Engineer: The target is a carrier domain-containing protein from Gammaproteobacteria.

Target sequence: MAYQTNIDKMIVLLSETLSIDADQLSAETLLLGNLPEFDSMAIVSILMQIEESFAIEISDDELTGEIFESVTTLTEFVEVQQAATAI

Starting minibinder: SIYSRKEQIRKLEIALALIKNGGFKEKQFFLQLVHHVYQVVAADIPGGEEEYQKGLKELQKMSAAEIADFLIDLFEKNIRELEAQN

Analyst: All structures and binding outcomes here are predictions from modelling, not measurements.

Engineer: The first round changes binder Q to G at position 32. What happens without that glutamine, which lies against target D39 and hydrogen-bonds to S40?

Analyst: The change is predicted to stabilize the complex, and this design becomes the parent. Glycine only grazes the target, but binder H36 gains hydrogen bonds to the backbone of target S40 and M41, and binder L18 reaches target L47. Removing glutamine may let the second helix settle differently.

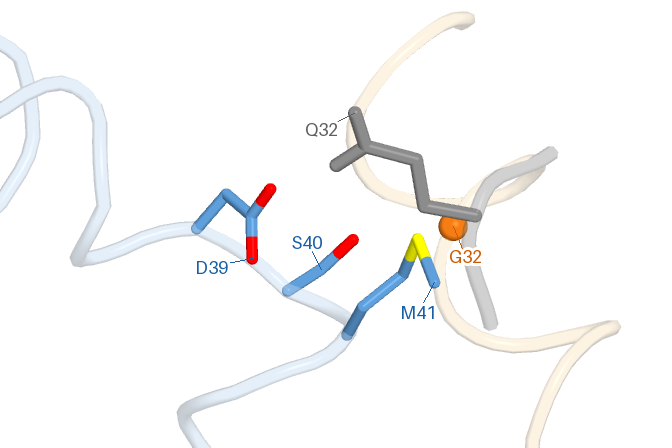
Q to G at position 32, with the old side chain gray, the new residue orange, and target D39, S40 and M41 blue. In every panel, a dashed line is a polar contact in that particular model; some don't hold up in repeat predictions, and the text doesn't count them.

Engineer: What about E to G at position 13 with F to L at 29? E13 skims target D60, while F29 rests on target S40 and I43.

Analyst: Strong destabilization is predicted, so the parent stays. L29 misses target I43, and binder H36 loses its new hydrogen bonds. Lost packing could be responsible, as could glycine loosening the first helix.

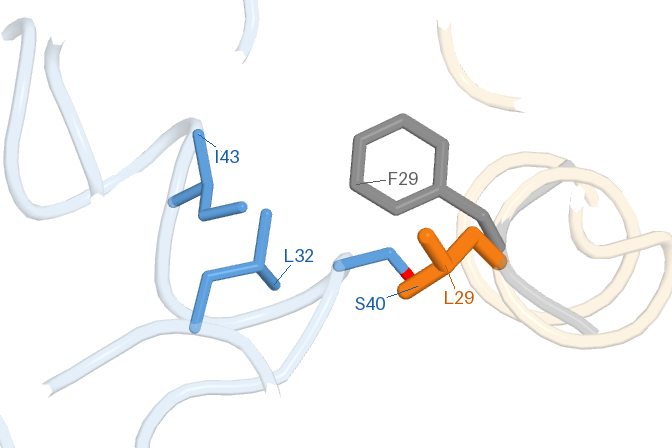
F to L at position 29, near target L32, S40 and I43.

Engineer: Next come L to N at position 18 and G to L at 32. L18 contacts target L47 and F68; G32 hardly meets target S40 and M41.

Analyst: The pair is predicted to destabilize the complex greatly and is dropped. No reliable pose emerges, though polar asparagine would plausibly suit that greasy patch poorly.

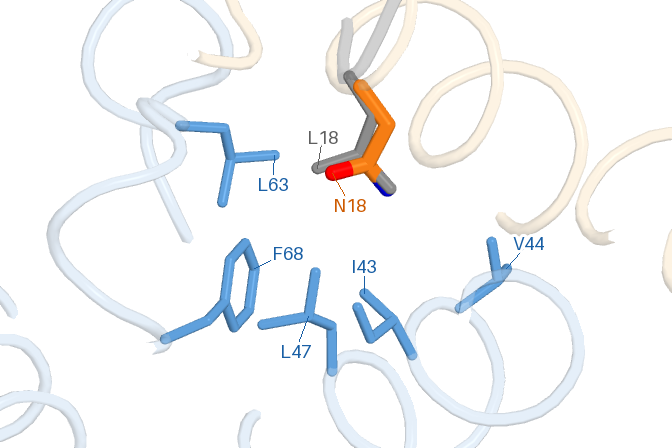
L to N at position 18, overlaid on the parent's pose by target I43, L47 and F68.

Engineer: And K to Y at position 11 with E to R at 13? K11 lies across target V44 and M48, and E13 is just within reach of target D60.

Analyst: This is predicted to destabilize the complex, so neither is kept. Y11 retains both contacts, but R13 finds no steady partner and binder I14 loses target M48. Either change might disturb the neighboring packing.

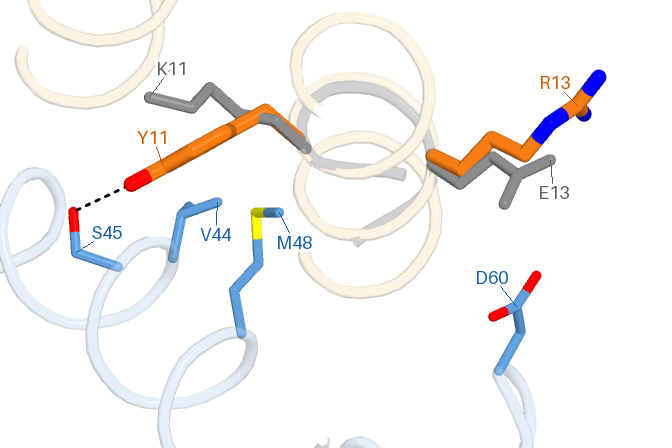
K to Y at position 11 and E to R at 13, with target V44, M48 and D60.

Engineer: How about I to Y at position 14 with G to L at 32? I14 sits against target V44, L47 and M48, whereas G32 makes little contact.

Analyst: The modelled complex is destabilized, and the parent stands. Y14 hydrogen-bonds to target E51 and reaches I58 and L63, but leaves V44. Binder L32 meets target D39 and M41, while binder F24 loses target F68. The added bulk may shift the binder, outweighing the new contacts.

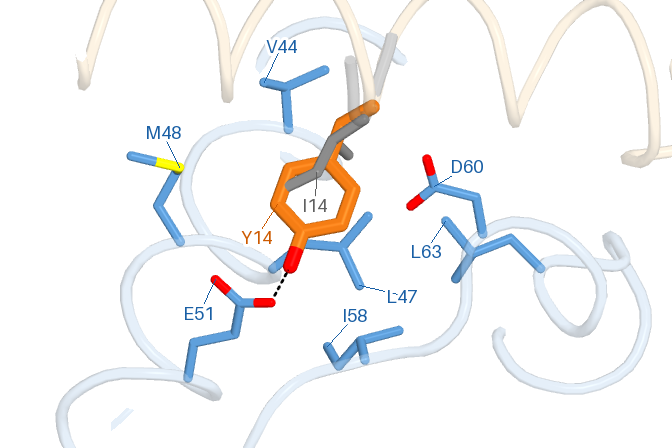
I to Y at position 14, among target V44, L47, M48 and E51.

Engineer: Take N to Y at position 21 and H to Y at 35. N21 hydrogen-bonds to the backbone of target D60, and H35 leans on target M41.

Analyst: Together they are predicted to stabilize the complex, and both carry forward. Y21 trades the hydrogen bond for packing against target D60 and D61, while Y35 stays on M41. Larger rings may cover more surface, but neither can be credited alone.

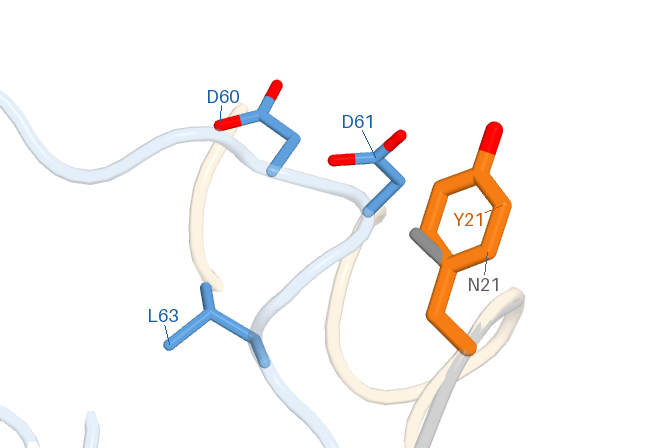
N to Y at position 21, beside target D60 and D61.

Engineer: What does I to L at position 14 do, where isoleucine touches target V44, L47 and M48?

Analyst: Predicted stability is essentially unchanged, so I14 stays. Leucine loses target V44 but holds L47 and M48, apparently enough for a similarly sized hydrophobic residue.

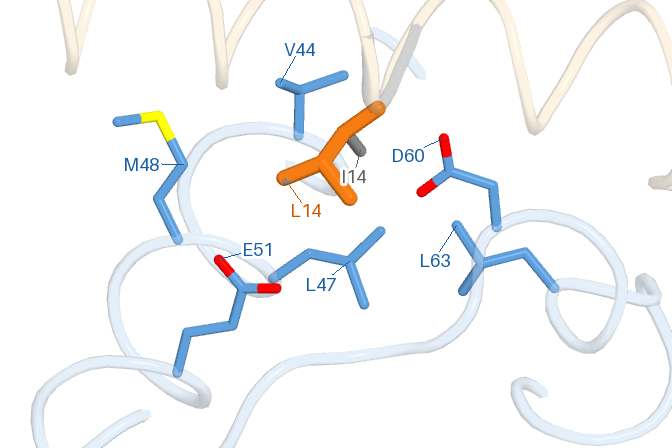
I to L at position 14, facing target V44, L47 and M48.

Engineer: Suppose I to H at position 14, on that same patch, accompanies F to G at 24. F24 is a loop residue contacting target L32, G65 and F68.

Analyst: That is predicted to destabilize the complex severely and is set aside. H14 misses target V44, and G24 merely brushes target L32. Losing the phenyl ring and putting a polar group on a hydrophobic patch could both contribute.

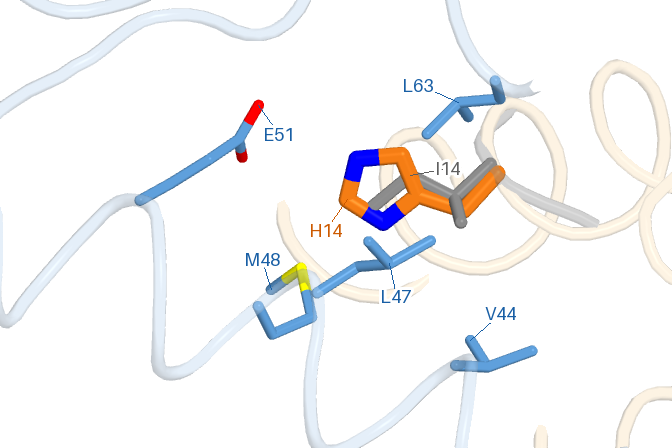
I to H at position 14, near target V44, L47 and M48.

Engineer: What about R to V at position 10? The arginine forms salt bridges with target E51 and D60 and hydrogen-bonds to the backbone of I58.

Analyst: The prediction is a large destabilization, so R10 remains. Valine scarcely reaches target M48 and E51. Short and uncharged, it cannot replace those polar links, which probably explains the loss.

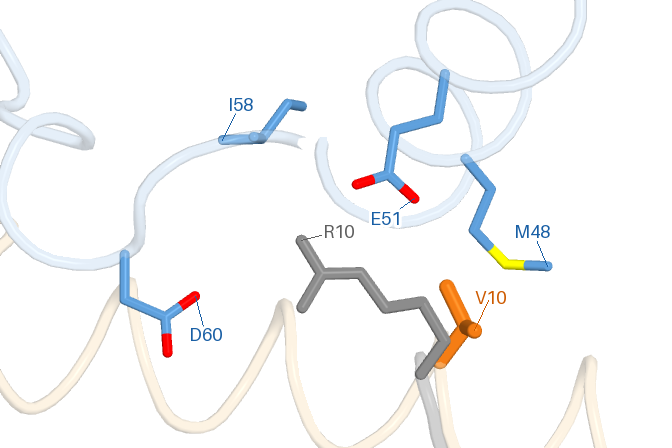
R to V at position 10, with target E51, I58 and D60.

Engineer: And G to H at position 32, where glycine grazes target S40 and M41?

Analyst: Histidine is predicted to destabilize the complex sharply and is not kept. It only brushes target D39, S40 and M41, while binder H36 loses its hydrogen bonds to the target backbone and binder L18 leaves target L47. It may undo glycine's arrangement without packing well in return.

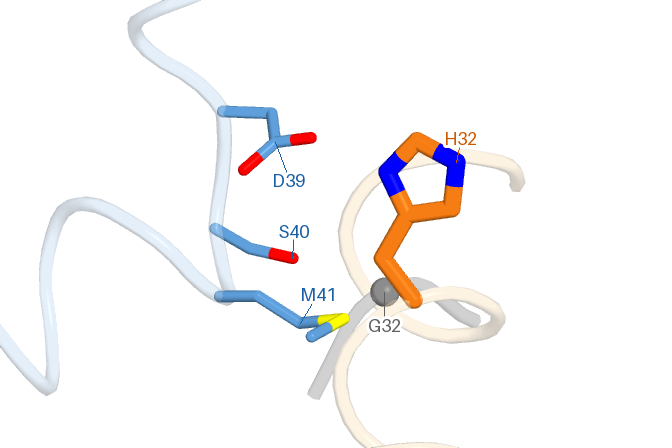
G to H at position 32, beside target D39, S40 and M41.

Engineer: Now consider K to R at position 11 with G to L at 32. The lysine rests on target V44 and M48; the glycine lies near target S40 and M41.

Analyst: Stabilization is predicted, making this the parent. R11 keeps the packing and adds a hydrogen bond to target S45, and binder L32 rests on target D39. The contacts gained with glycine disappear, but binder R10 regains target M48, and binder L33 its backbone hydrogen bond to target S40. These gains may compensate, though each change's share is unknown.

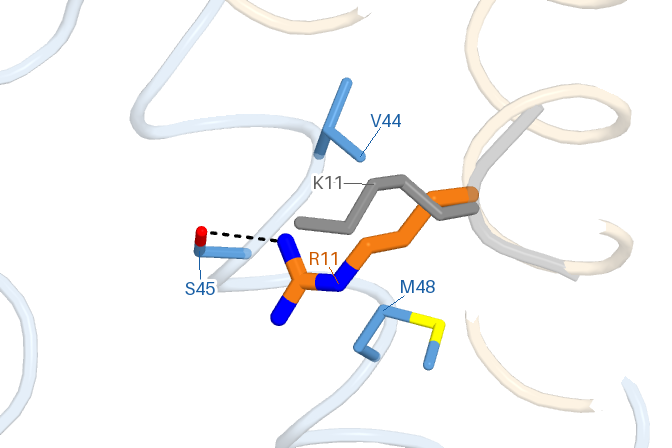
K to R at position 11, with target V44, S45 and M48.

Engineer: What follows from G to P at position 22? This loop glycine makes a backbone-to-backbone hydrogen bond with target G65.

Analyst: The complex is predicted to be heavily destabilized, so G22 stays. P22 has no steady contact, binder Y21 moves from target D60 and D61 to T64, and binder R11 loses target S45. Proline lacks an amide hydrogen and restricts the backbone, so it probably reshapes the loop.

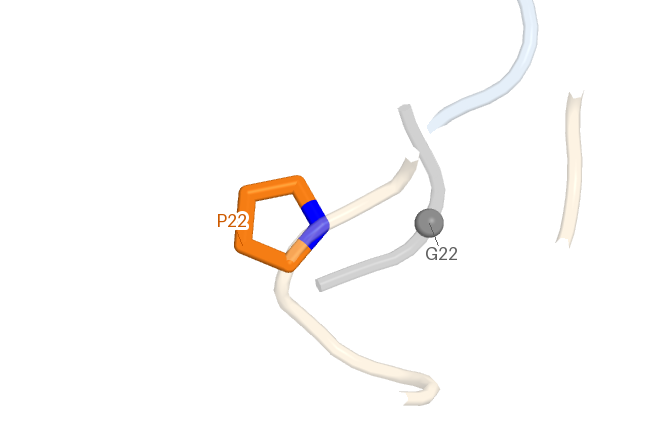
G to P at position 22, with the parent overlaid on the new pose.

Engineer: How does R to I at position 10 fare? Here arginine touches target M48 as well as E51, I58 and D60.

Analyst: It is predicted to destabilize the complex greatly and is discarded. There is no trustworthy pose, but as with valine, missing salt bridges are a likely cause.

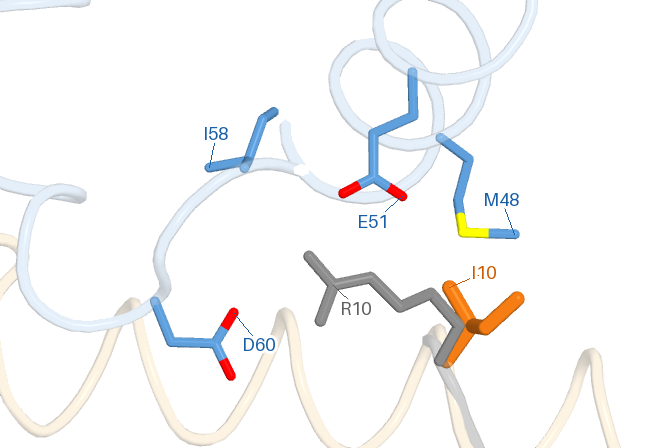
R to I at position 10, overlaid on the parent's pose by target M48, E51, I58 and D60.

Engineer: And R to Y at position 11, where arginine spans target V44 and M48 and hydrogen-bonds to S45?

Analyst: A large destabilization is predicted, leaving R11 in place. Tyrosine keeps the packing without the hydrogen bond, and binder R10, Y35 and H36 lose target M48, M41 and V44, respectively. A rigid ring may fit here less well than flexible lysine or arginine.

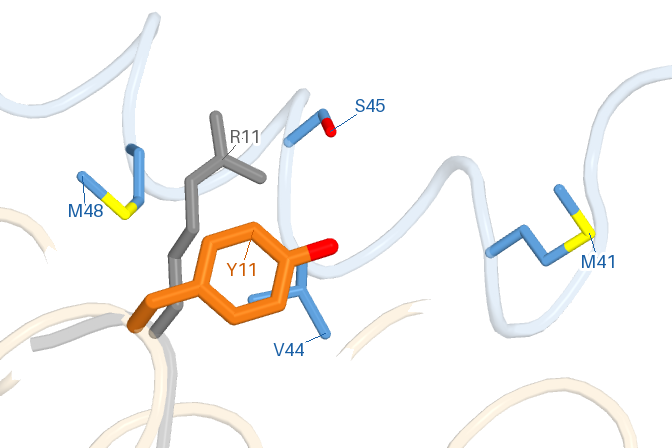
R to Y at position 11, near target V44, S45 and M48.

Engineer: Consider Y to N at position 21 with L to N at 32. The tyrosine covers target D60 and D61, and the leucine target D39.

Analyst: These are predicted to destabilize the complex, so the parent holds. N21 recovers its hydrogen bond to the backbone of target D60, while N32 makes only glancing contact. Reduced packing at either site could explain it.

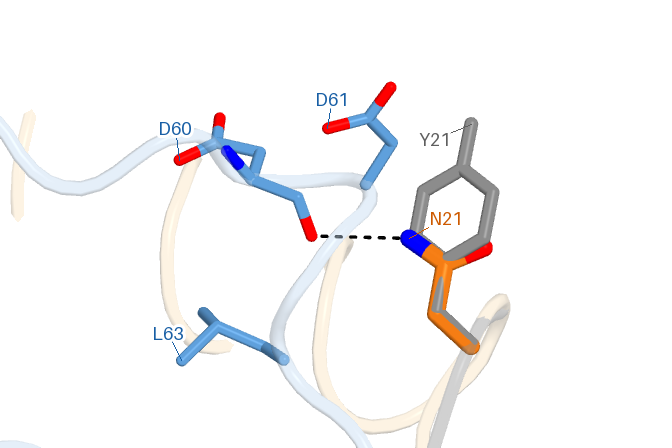
Y to N at position 21, beside target D60 and D61.

Engineer: What of I to W at position 14 with Y to H at 21? I14 contacts target V44, L47 and M48, and Y21 target D60 and D61.

Analyst: The pair is predicted to be strongly destabilizing and is dropped. Like tyrosine, W14 leaves target V44 and reaches E51, I58 and L63, as binder F24 loses target F68. H21 retains only target D61. Crowding at 14 is plausible, but is not isolated.

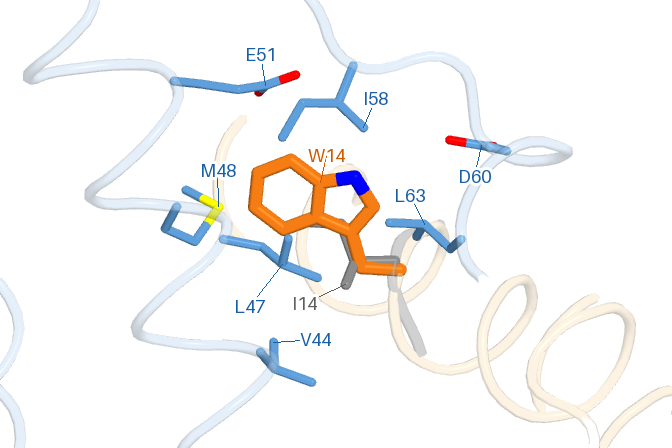
I to W at position 14, among target V44, L47, M48 and L63.

Engineer: And I to W at position 14 with A to D at 15? I14 has those same partners, and A15 just grazes target V44.

Analyst: Severe destabilization is predicted, and neither is adopted. Without a reliable pose, contacts cannot explain it, though extra bulk and a charge beside a hydrophobic patch are both suspects.

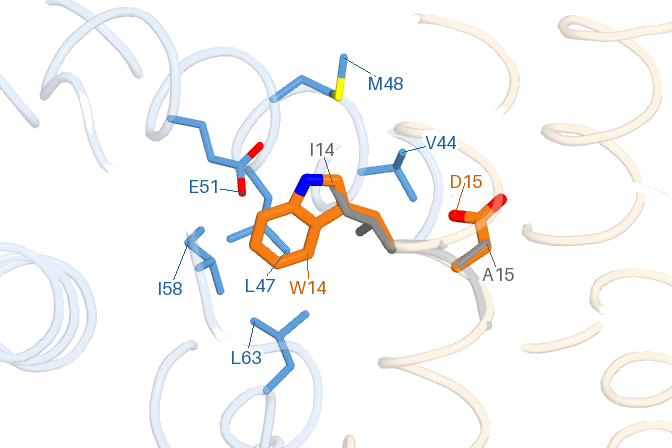
I to W at position 14 and A to D at 15, overlaid on the parent's pose by target V44, L47 and M48.

Engineer: Which design ranks highest overall?

Analyst: The one carrying R11, Y21, L32 and Y35, whose complex is predicted to be far more stable than the starting one.

Final sequence: SIYSRKEQIRRLEIALALIKYGGFKEKQFFLLLVYHVYQVVAADIPGGEEEYQKGLKELQKMSAAEIADFLIDLFEKNIRELEAQN

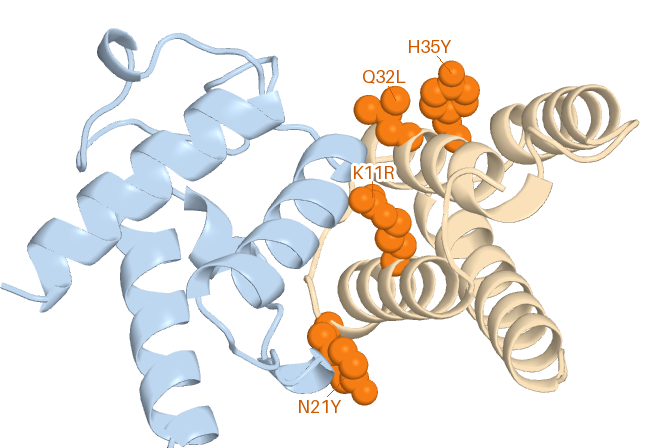
The final complex, with the target pale blue, the binder pale orange and side chains that differ from the start as orange spheres.

Engineer: What does this target want from a binder?

Analyst: The predictions favor arginine at binder position 10 to bridge target E51 and D60, a long, flexible residue such as arginine at 11, and isoleucine or leucine at 14 against target L47 and M48. They also favor glycine at 22, bonding to target G65.

Paired changes give less direct support for hydrophobic L18, F24 and F29 over target I43 and F68, and for tyrosines at 21 and 35. At binder position 32, glycine outranks glutamine and histidine, while leucine is favored alongside R11.

The predictions disfavor valine or isoleucine at 10, tyrosine at 11, proline at 22 and, less certainly, rings at 14, even those that touch more of the target.